# Design review of a minibinder against Bacillales RNA polymerase

The target was RNA polymerase from Bacillales, possibly a single domain of it.

Target sequence: MSAEQQAIERLKCGDGSALKWLMEQYGDDILRTAVLLLKDYHMAEDVSQEVFITAFQKIKQYRGEGSLRGWLLKVTINLCRSKMRLVSWKRLLFREATIEENRVHSHLYNSAPNAEIEQWLLSLSLRESIEAMPFKYREVIVLYYYQELTIKEIAQVLTEPESTIKSKLLRGRRLLRHQLEEGGWQDETRA

Starting binder: MLAGMTPEELWRDWFRRYFRRLREEPAADEEYLRRERRDRDNFLRHVFGPNLDEVSDAPYPDRR

Predicted structure:
């Protein structure tokens, strides 16, 4: 029996020590996904916490279809979707000042040497381009390219047909390429 | 330790240790940055590749 299967069994029995194992295995994946989807590091922390609390509370609903990682990502997506609806409402009420200030601070973080600064800036520019995408394309781009799920696995996570996932990936990829080229993204370490 | 930690306290403890390690341990920071760089480079190679009208079942078939 794999370590993952043992953790699932212990979680189903209410064993909190298995939750620690899940955090060590998947905490980074969940946090990365939430950060890329929500644009707000504090919300991403909150969502990631809620994912693992939800896993502890609802693991009995995991029937073993697909991977545990896929199930956790599904929980992550659902919580991110809920947060995005709430965030949009708050942005309408508290326009501009707080959200803009937070984004500016996260983009001004720079204390590394020149080569590391360049890599940090490239990573920031890519993340900004992903964050500018409509959420429906952002989901599939993050799951496909960052979480490396297959189209079939993404279809299961999002509960959508594979053809829809392919269509969203194609459109999202074209949009992302366009945004990166307009932003002056230099793909060109050879020049 | 400590006895009696709730799931929320376990997560908060994990999250703080995870973030602190990335900031304070050069080896952990280097590993994180290396992974981010690899994923970024592979992703950009796909985005700027010539076949925008094709999506394979898996994103990085050459890696596995």
């Amino acid at each position: 029996m794999s370590a993952e299967q043992q953790a699932i069994e212990r979680l189903k029995c209410g064993d909190g020590s298995a939750l620690k194992w899940l955090m060590e295995q998947y905490g980074d994946d969940i946090l990365r996904t939430a950060v890329l989807l929500l644009k707000d590091y504090h919300m991403a922390e909150d969502v990631s916490q809620e994912v693992f609390i939800t896993a502890f509370q609802k693991i009995k609903q995991y029937r073993g279809e697909g991977s545990l990682r896929g199930w956790l990502l599904k929980v992550t997506i659902n919580l991110c979707r809920s947060k995005m609806r709430l965030v949009s409402w708050k942005r309408l009420l508290f326009r501009e000042a707080t959200i803009e200030e937070n984004r500016v601070h996260s983009h001004l973080y720079n204390s590394a040497p020149n080569a590391e600064i360049e890599q940090w800036l490239l990573s920031l520019s890519l993340r900004e381009s992903i964050e500018a995408m409509p959420f429906k394309y952002r989901e599939v781009i993050v799951l496909y390219y960052y979480q490396e799920l297959t189209i079939k696995e993404i279809a299961q996570v999002l509960t959508e047909p594979e053809s829809t996932i392919k269509s969203k990936l194609l459109r999202g990829r074209r949009l992302l390429r366009h945004q990166l080229e307009e932003g002056g993204w230099q793909d060109e370490t050879r020049a | 330790m400590l006895a009696g930690m709730t799931p929320e306290e376990l997560w908060r403890d994990w999250f703080r240790r995870y973030f602190r390690r990335l900031r304070e341990e050069p080896a952990a920071d280097e590993e994180y940055l290396r992974r981010e760089r690899r994923d970024r480079d592979n992703f950009l190679r796909h985005v700027f590749g010539p076949n925008l009208d094709e999506v394979s079942d898996a994103p990085y078939p050459d890696r596995r």

Binding was never measured, and all structures and outcomes described here are computed predictions.

Step 1. The Phe43→Tyr form was predicted to perform worse against the target than the starting binder, which remained the parent sequence. In the binder's second helix, Phe43 had rested against target Leu126, Ile141, Tyr145 and Leu176. The variant could not be placed reliably, so its contacts are unknown, but this largely nonpolar patch may have had trouble accommodating an added hydroxyl.

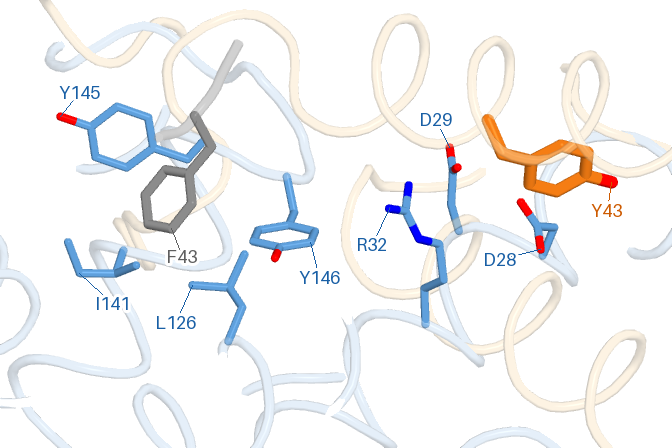
Phe43→Tyr laid onto the parent's pose, with the old side chain gray, the new one orange, and target residues including Leu126, Ile141 and Tyr145 blue. Here and below, any dashes link polar atoms that lie close in one sampled model; a bond that most other predictions lack is treated as absent in the text.

Step 2. Phe15→Leu, in the binder's first helix, favored predicted binding and was carried forward. Phenylalanine had touched target Leu31 and Glu45, whereas leucine kept only Glu45, and neighboring binder Trp14 gained contact with target Asp28. The smaller side chain may have let the helix settle more comfortably.

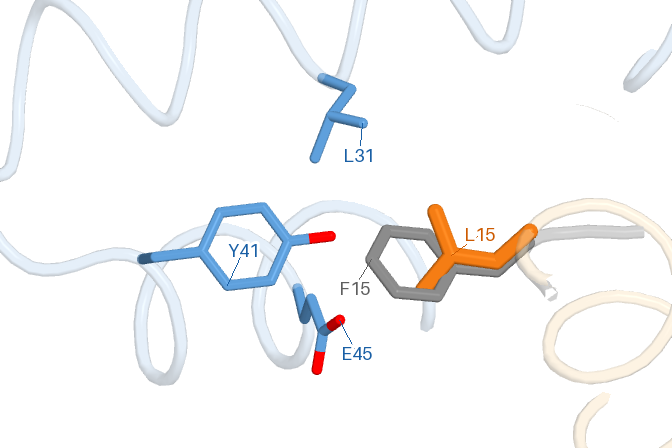
Phe15→Leu with target Leu31, Tyr41 and Glu45.

Step 3. The Tyr60→Phe variant kept its predicted affinity and was not adopted. Either ring, in the binder's C-terminal loop, lay against target Tyr145 and Glu148, suggesting that the hydroxyl contributed little.

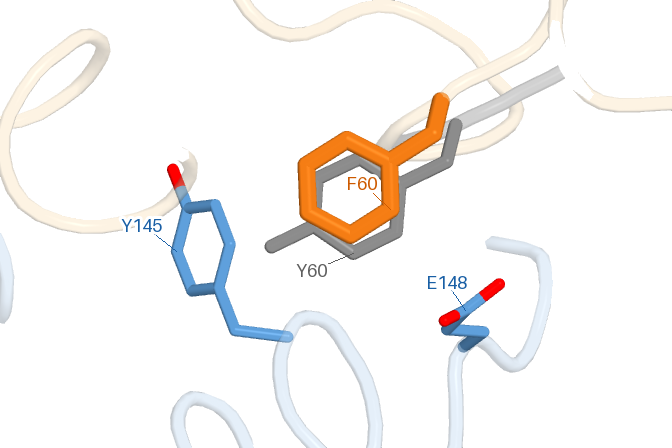
Tyr60→Phe with target Tyr145 and Glu148.

Step 4. The Leu52→Val form was modelled on a par with the parent sequence, which was retained. Leucine in this loop position had leaned on target Arg173, Arg174 and Arg177; valine preserved only the backbone hydrogen bond to Arg173. Binder Asn51 also lost its backbone bond to that arginine, and binder Asp29 approached the like-charged target Glu116, all at little apparent cost.

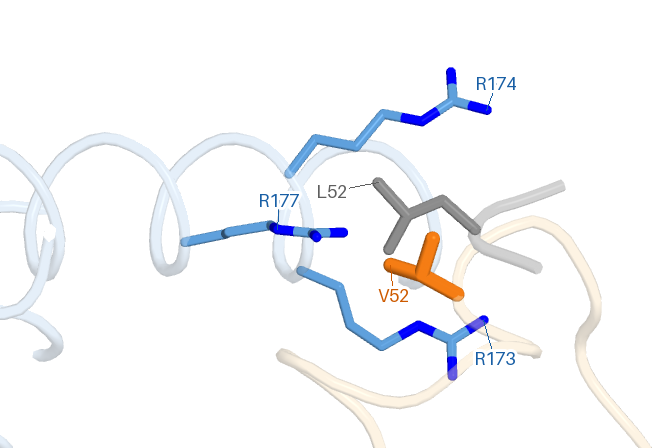
Leu52→Val with target Arg173, Arg174 and Arg177.

Step 5. Arg63→His, near the binder's C terminus, had a neutral influence on predicted binding and was set aside. A salt bridge to target Glu148 dwindled to a glancing contact, and binder Leu52 drew away from target Arg177. This terminal charge pair appeared dispensable.

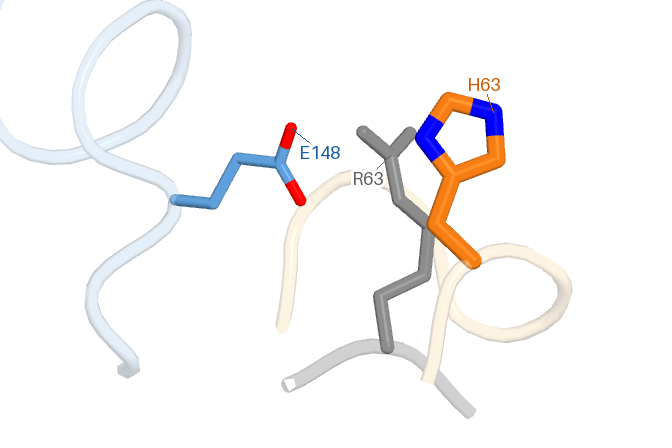
Arg63→His with target Glu148.

Step 6. The Leu22→Phe variant lost predicted affinity and was dropped. Neither residue at this position in the first helix held a lasting contact with the target, so the contacts did not explain the loss.

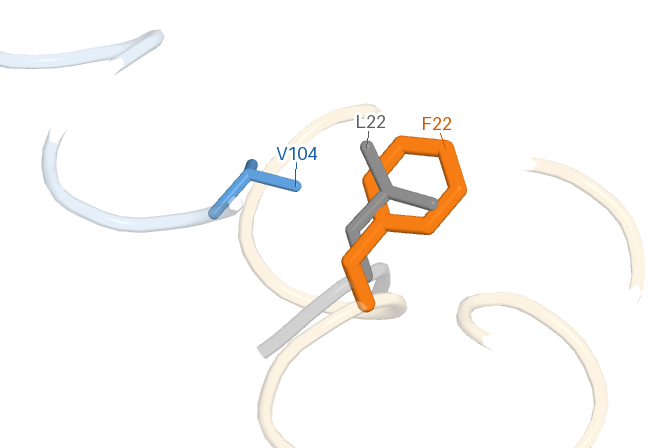
Leu22→Phe near target Val104, with the old binder laid onto the new pose.

Step 7. The Ser56→Ala form was computed to perform about as well as the parent sequence and was not kept. The mutation removed a side-chain hydrogen bond from the binder's loop to target Tyr144. The backbone bond to the same tyrosine survived and was probably sufficient.

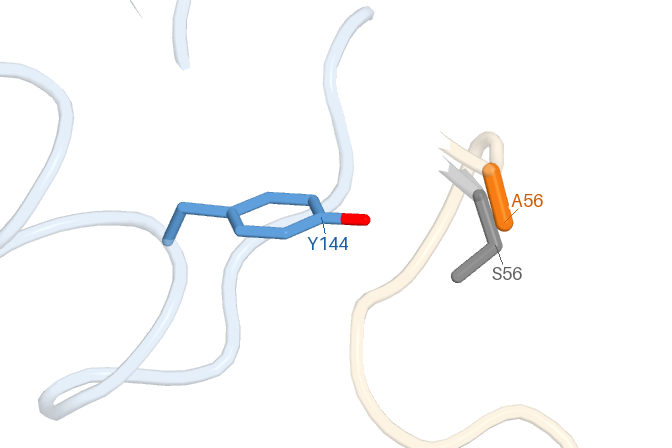
Ser56→Ala with target Tyr144.

Step 8. Phe43→Ile, in the binder's second helix, strongly favored predicted binding and joined Leu15 in the parent sequence. Isoleucine kept target Leu126 and Tyr145, gave up Ile141 and Leu176, and picked up Tyr146. Binder Arg40 gained packing and a hydrogen bond with target Ser123, and binder Tyr18 reached target Leu31, although binder Leu52, Val55 and Tyr60 each shed some packing. Together with the tyrosine result, this suggested that the patch suited a compact aliphatic side chain better than an aromatic ring, perhaps because the helices could then seat more closely.

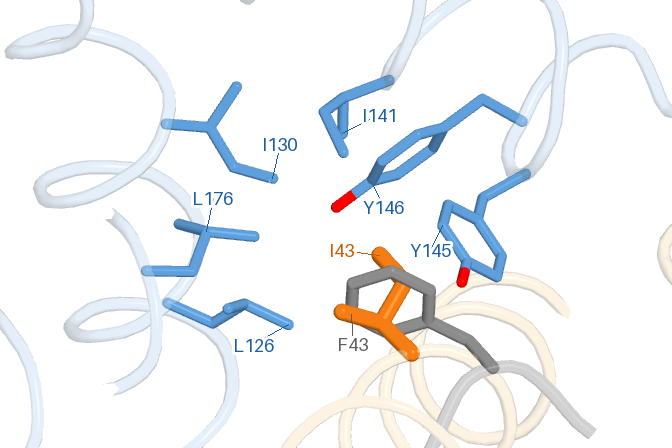
Phe43→Ile with target Leu126, Ile130, Ile141, Tyr145, Tyr146 and Leu176.

Step 9. The Phe19→Arg variant held its modelled affinity, and the parent sequence kept phenylalanine. This position in the first helix exchanged packing against target Tyr41 for a salt bridge with target Glu45. The new charge pair may simply have offset the lost aromatic contact.

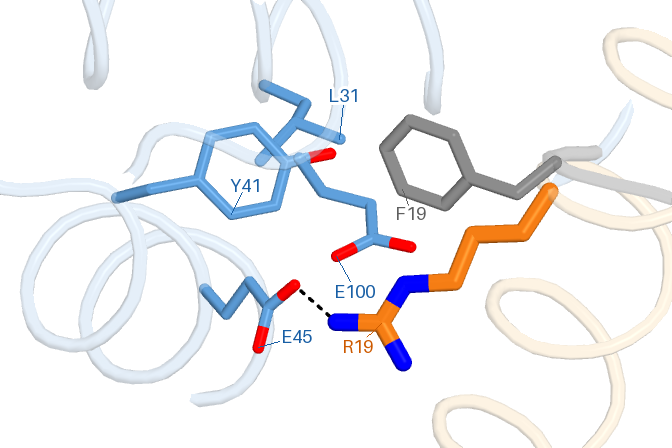
Phe19→Arg with target Leu31, Tyr41, Glu45 and Glu100.

Step 10. The Leu52→Ser form was predicted to perform much like the parent sequence and was not carried forward. Serine lost the packing against target Arg173 and Arg174 but retained the backbone hydrogen bond to Arg173, while binder Arg63 parted from target Glu148. As with valine, the main chain seemed to matter more here than the side chain.

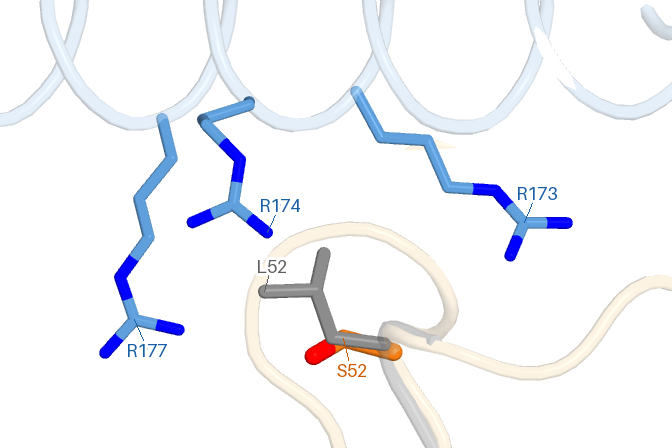
Leu52→Ser with target Arg173, Arg174 and Arg177.

Step 11. Tyr32→Phe, in the binder's second helix, disfavored computed binding and was discarded. Tyrosine had lain against target His105, whereas phenylalanine met target Trp120, and binder Arg63 again lost target Glu148. That loss had been tolerated in the previous step, so the missing hydroxyl or the altered ring contact was the likelier cause, though no hydrogen bond from that hydroxyl was evident in the parent.

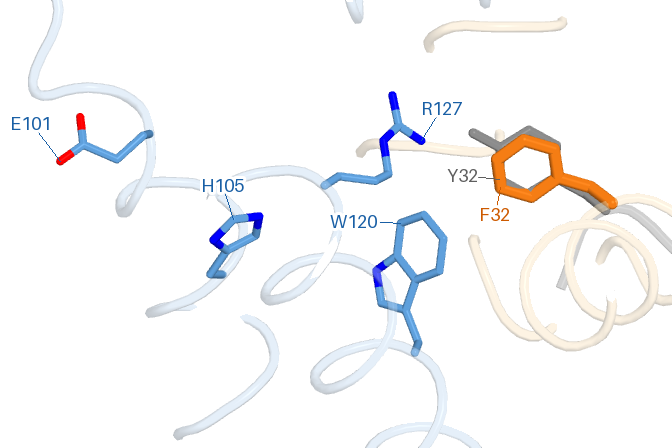
Tyr32→Phe with target Glu101, His105, Trp120 and Arg127.

Step 12. The Pro59→Asn variant retained its expected affinity and was not adopted. The loop proline had sat against target Tyr144 and Glu148, while asparagine found no stable partner. Binder Arg40, Asn42 and Val55 lost some packing, but binder Arg37 and Asp53 gained some, and binder Tyr32 formed a hydrogen bond to target Arg127. These scattered shifts may have cancelled out.

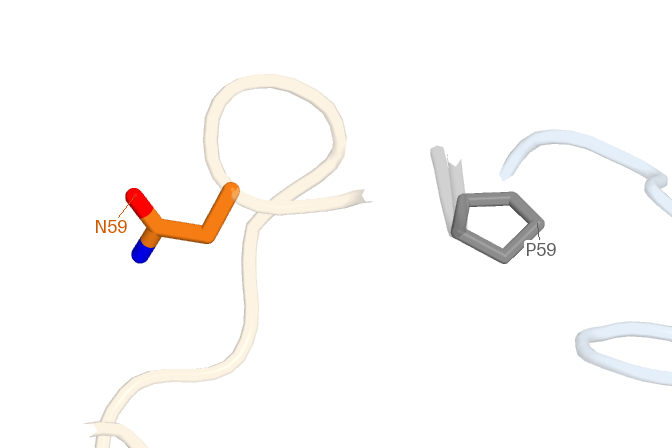
Pro59→Asn, with the old binder laid onto the new pose and no target residue near enough to draw.

Step 13. The Asp39→Val form came out level with the parent sequence in the prediction, so aspartate stayed. In the second helix, it had paired with target Arg32 and touched Tyr146, but also lay near the target's negative Glu148. Valine instead made nonpolar contact with target Tyr145 and Tyr146, while binder Ile43 lost target Tyr146 and binder Val47 lost a backbone hydrogen bond to target Arg177. New packing and relief of repulsion plausibly balanced the losses.

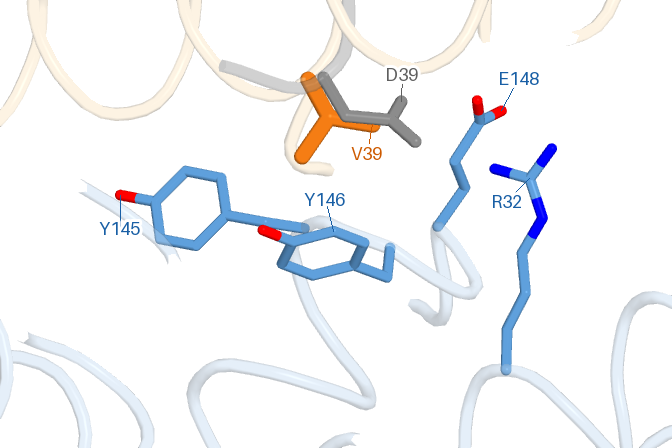
Asp39→Val with target Arg32, Tyr145, Tyr146 and Glu148.

Step 14. Arg35→Asp, in the binder's second helix, strongly disfavored predicted binding and was rejected. Arginine had formed salt bridges with target Asp28 and Asp29 while lying against the like-charged target Arg32. Aspartate held no consistent contact, and binder Glu8 and Arg63 lost their packing with target Ile53 and Glu148, respectively. Reversing the charge probably turned attraction to the acidic pair into repulsion.

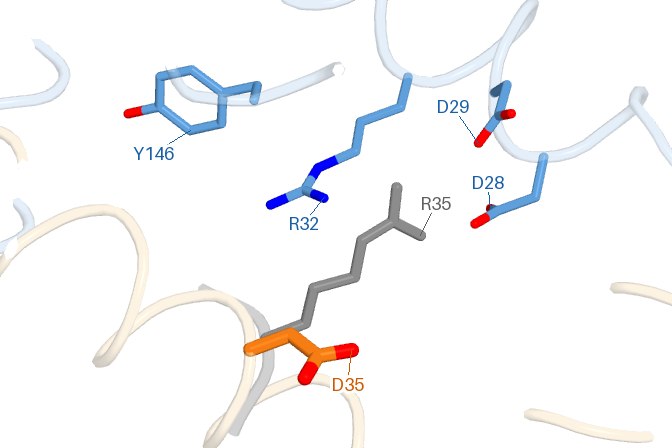
Arg35→Asp with target Asp28, Asp29, Arg32 and Tyr146.

Step 15. The Asp53→Asn variant kept its computed affinity, leaving the parent sequence unchanged. The loop's salt bridge to target Arg174 became a hydrogen bond, so a neutral polar partner appeared to serve that arginine about equally well.

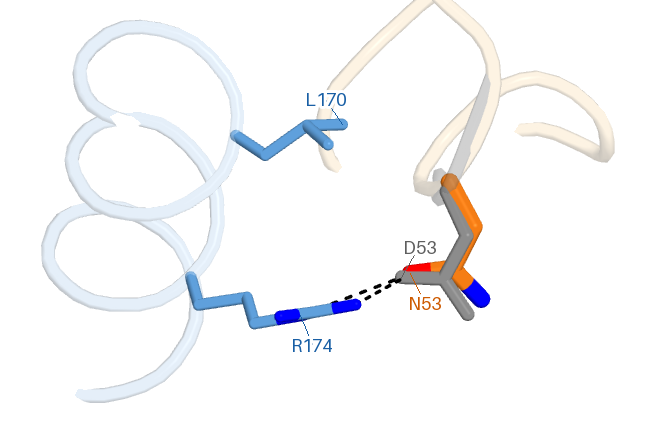
Asp53→Asn with target Leu170 and Arg174.

Step 16. The binder's Asp29→Leu form was predicted to perform better than the parent sequence and replaced it. In the second helix, aspartate had only grazed target His105 and Leu108, and leucine made similarly faint contact with target His107 and Leu108. The gains lay in the first helix, where binder Trp11, Phe19 and Arg23 newly met target Gly27, Glu100 and Arg103, respectively. Local contacts did not explain the improvement, which may have come indirectly from a steadier helix or the removal of a charge.

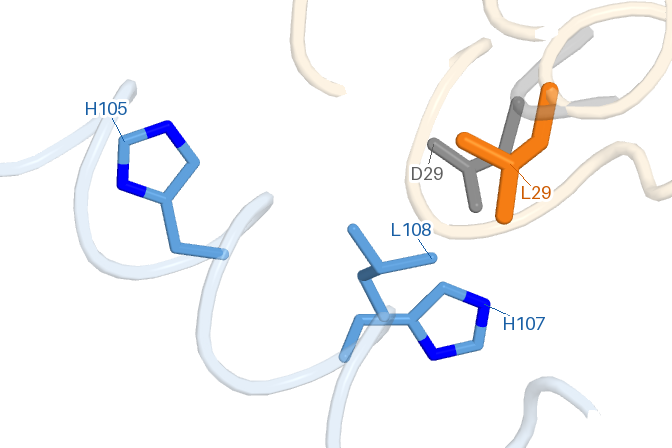
Asp29→Leu with target His105, His107 and Leu108.

The best design overall was Phe15→Leu + Asp29→Leu + Phe43→Ile. It ranked far above the start in predicted binding, and its interface was modelled with confidence.

Final binder: MLAGMTPEELWRDWLRRYFRRLREEPAALEEYLRRERRDRDNILRHVFGPNLDEVSDAPYPDRR

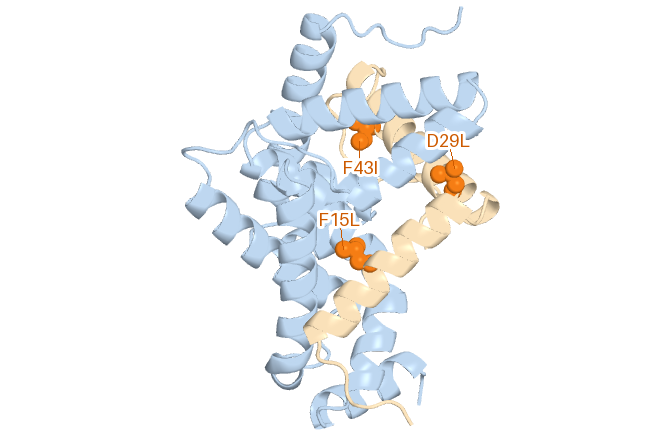
The final complex, with the target pale blue, the binder pale orange, and the mutated side chains Leu15, Leu29 and Ile43 as orange spheres.

The predictions favored a binder that engaged this target through two helices and a loop. On the first helix, nonpolar Pro7, Leu10, Trp11 and Trp14 covered the surface around target Leu19, Met23, Phe52 and Phe56. On the second, Arg40 hydrogen-bonded to target Gln119 and Ser123, and hydrophobic binder Leu44, Val47 and Phe48 covered the region of target Leu176, Leu180 and Trp185. None of these binder positions was varied, so their importance was inferred from contacts alone.

Among the binder positions tested, the strongest predicted preferences were for a positive side chain at 35, facing target Asp28 and Asp29, and a compact aliphatic one at 43, against target Leu126, Tyr145 and Tyr146. Leucine was favored at binder positions 15 and 29. The loop tolerated every mutation tried, probably because it held target Tyr144, Ile151 and Arg173 through its backbone. The choices to avoid in the binder, according to the predictions, were an acidic residue at 35, an aromatic ring at 43, and phenylalanine at 15, 22 or 32.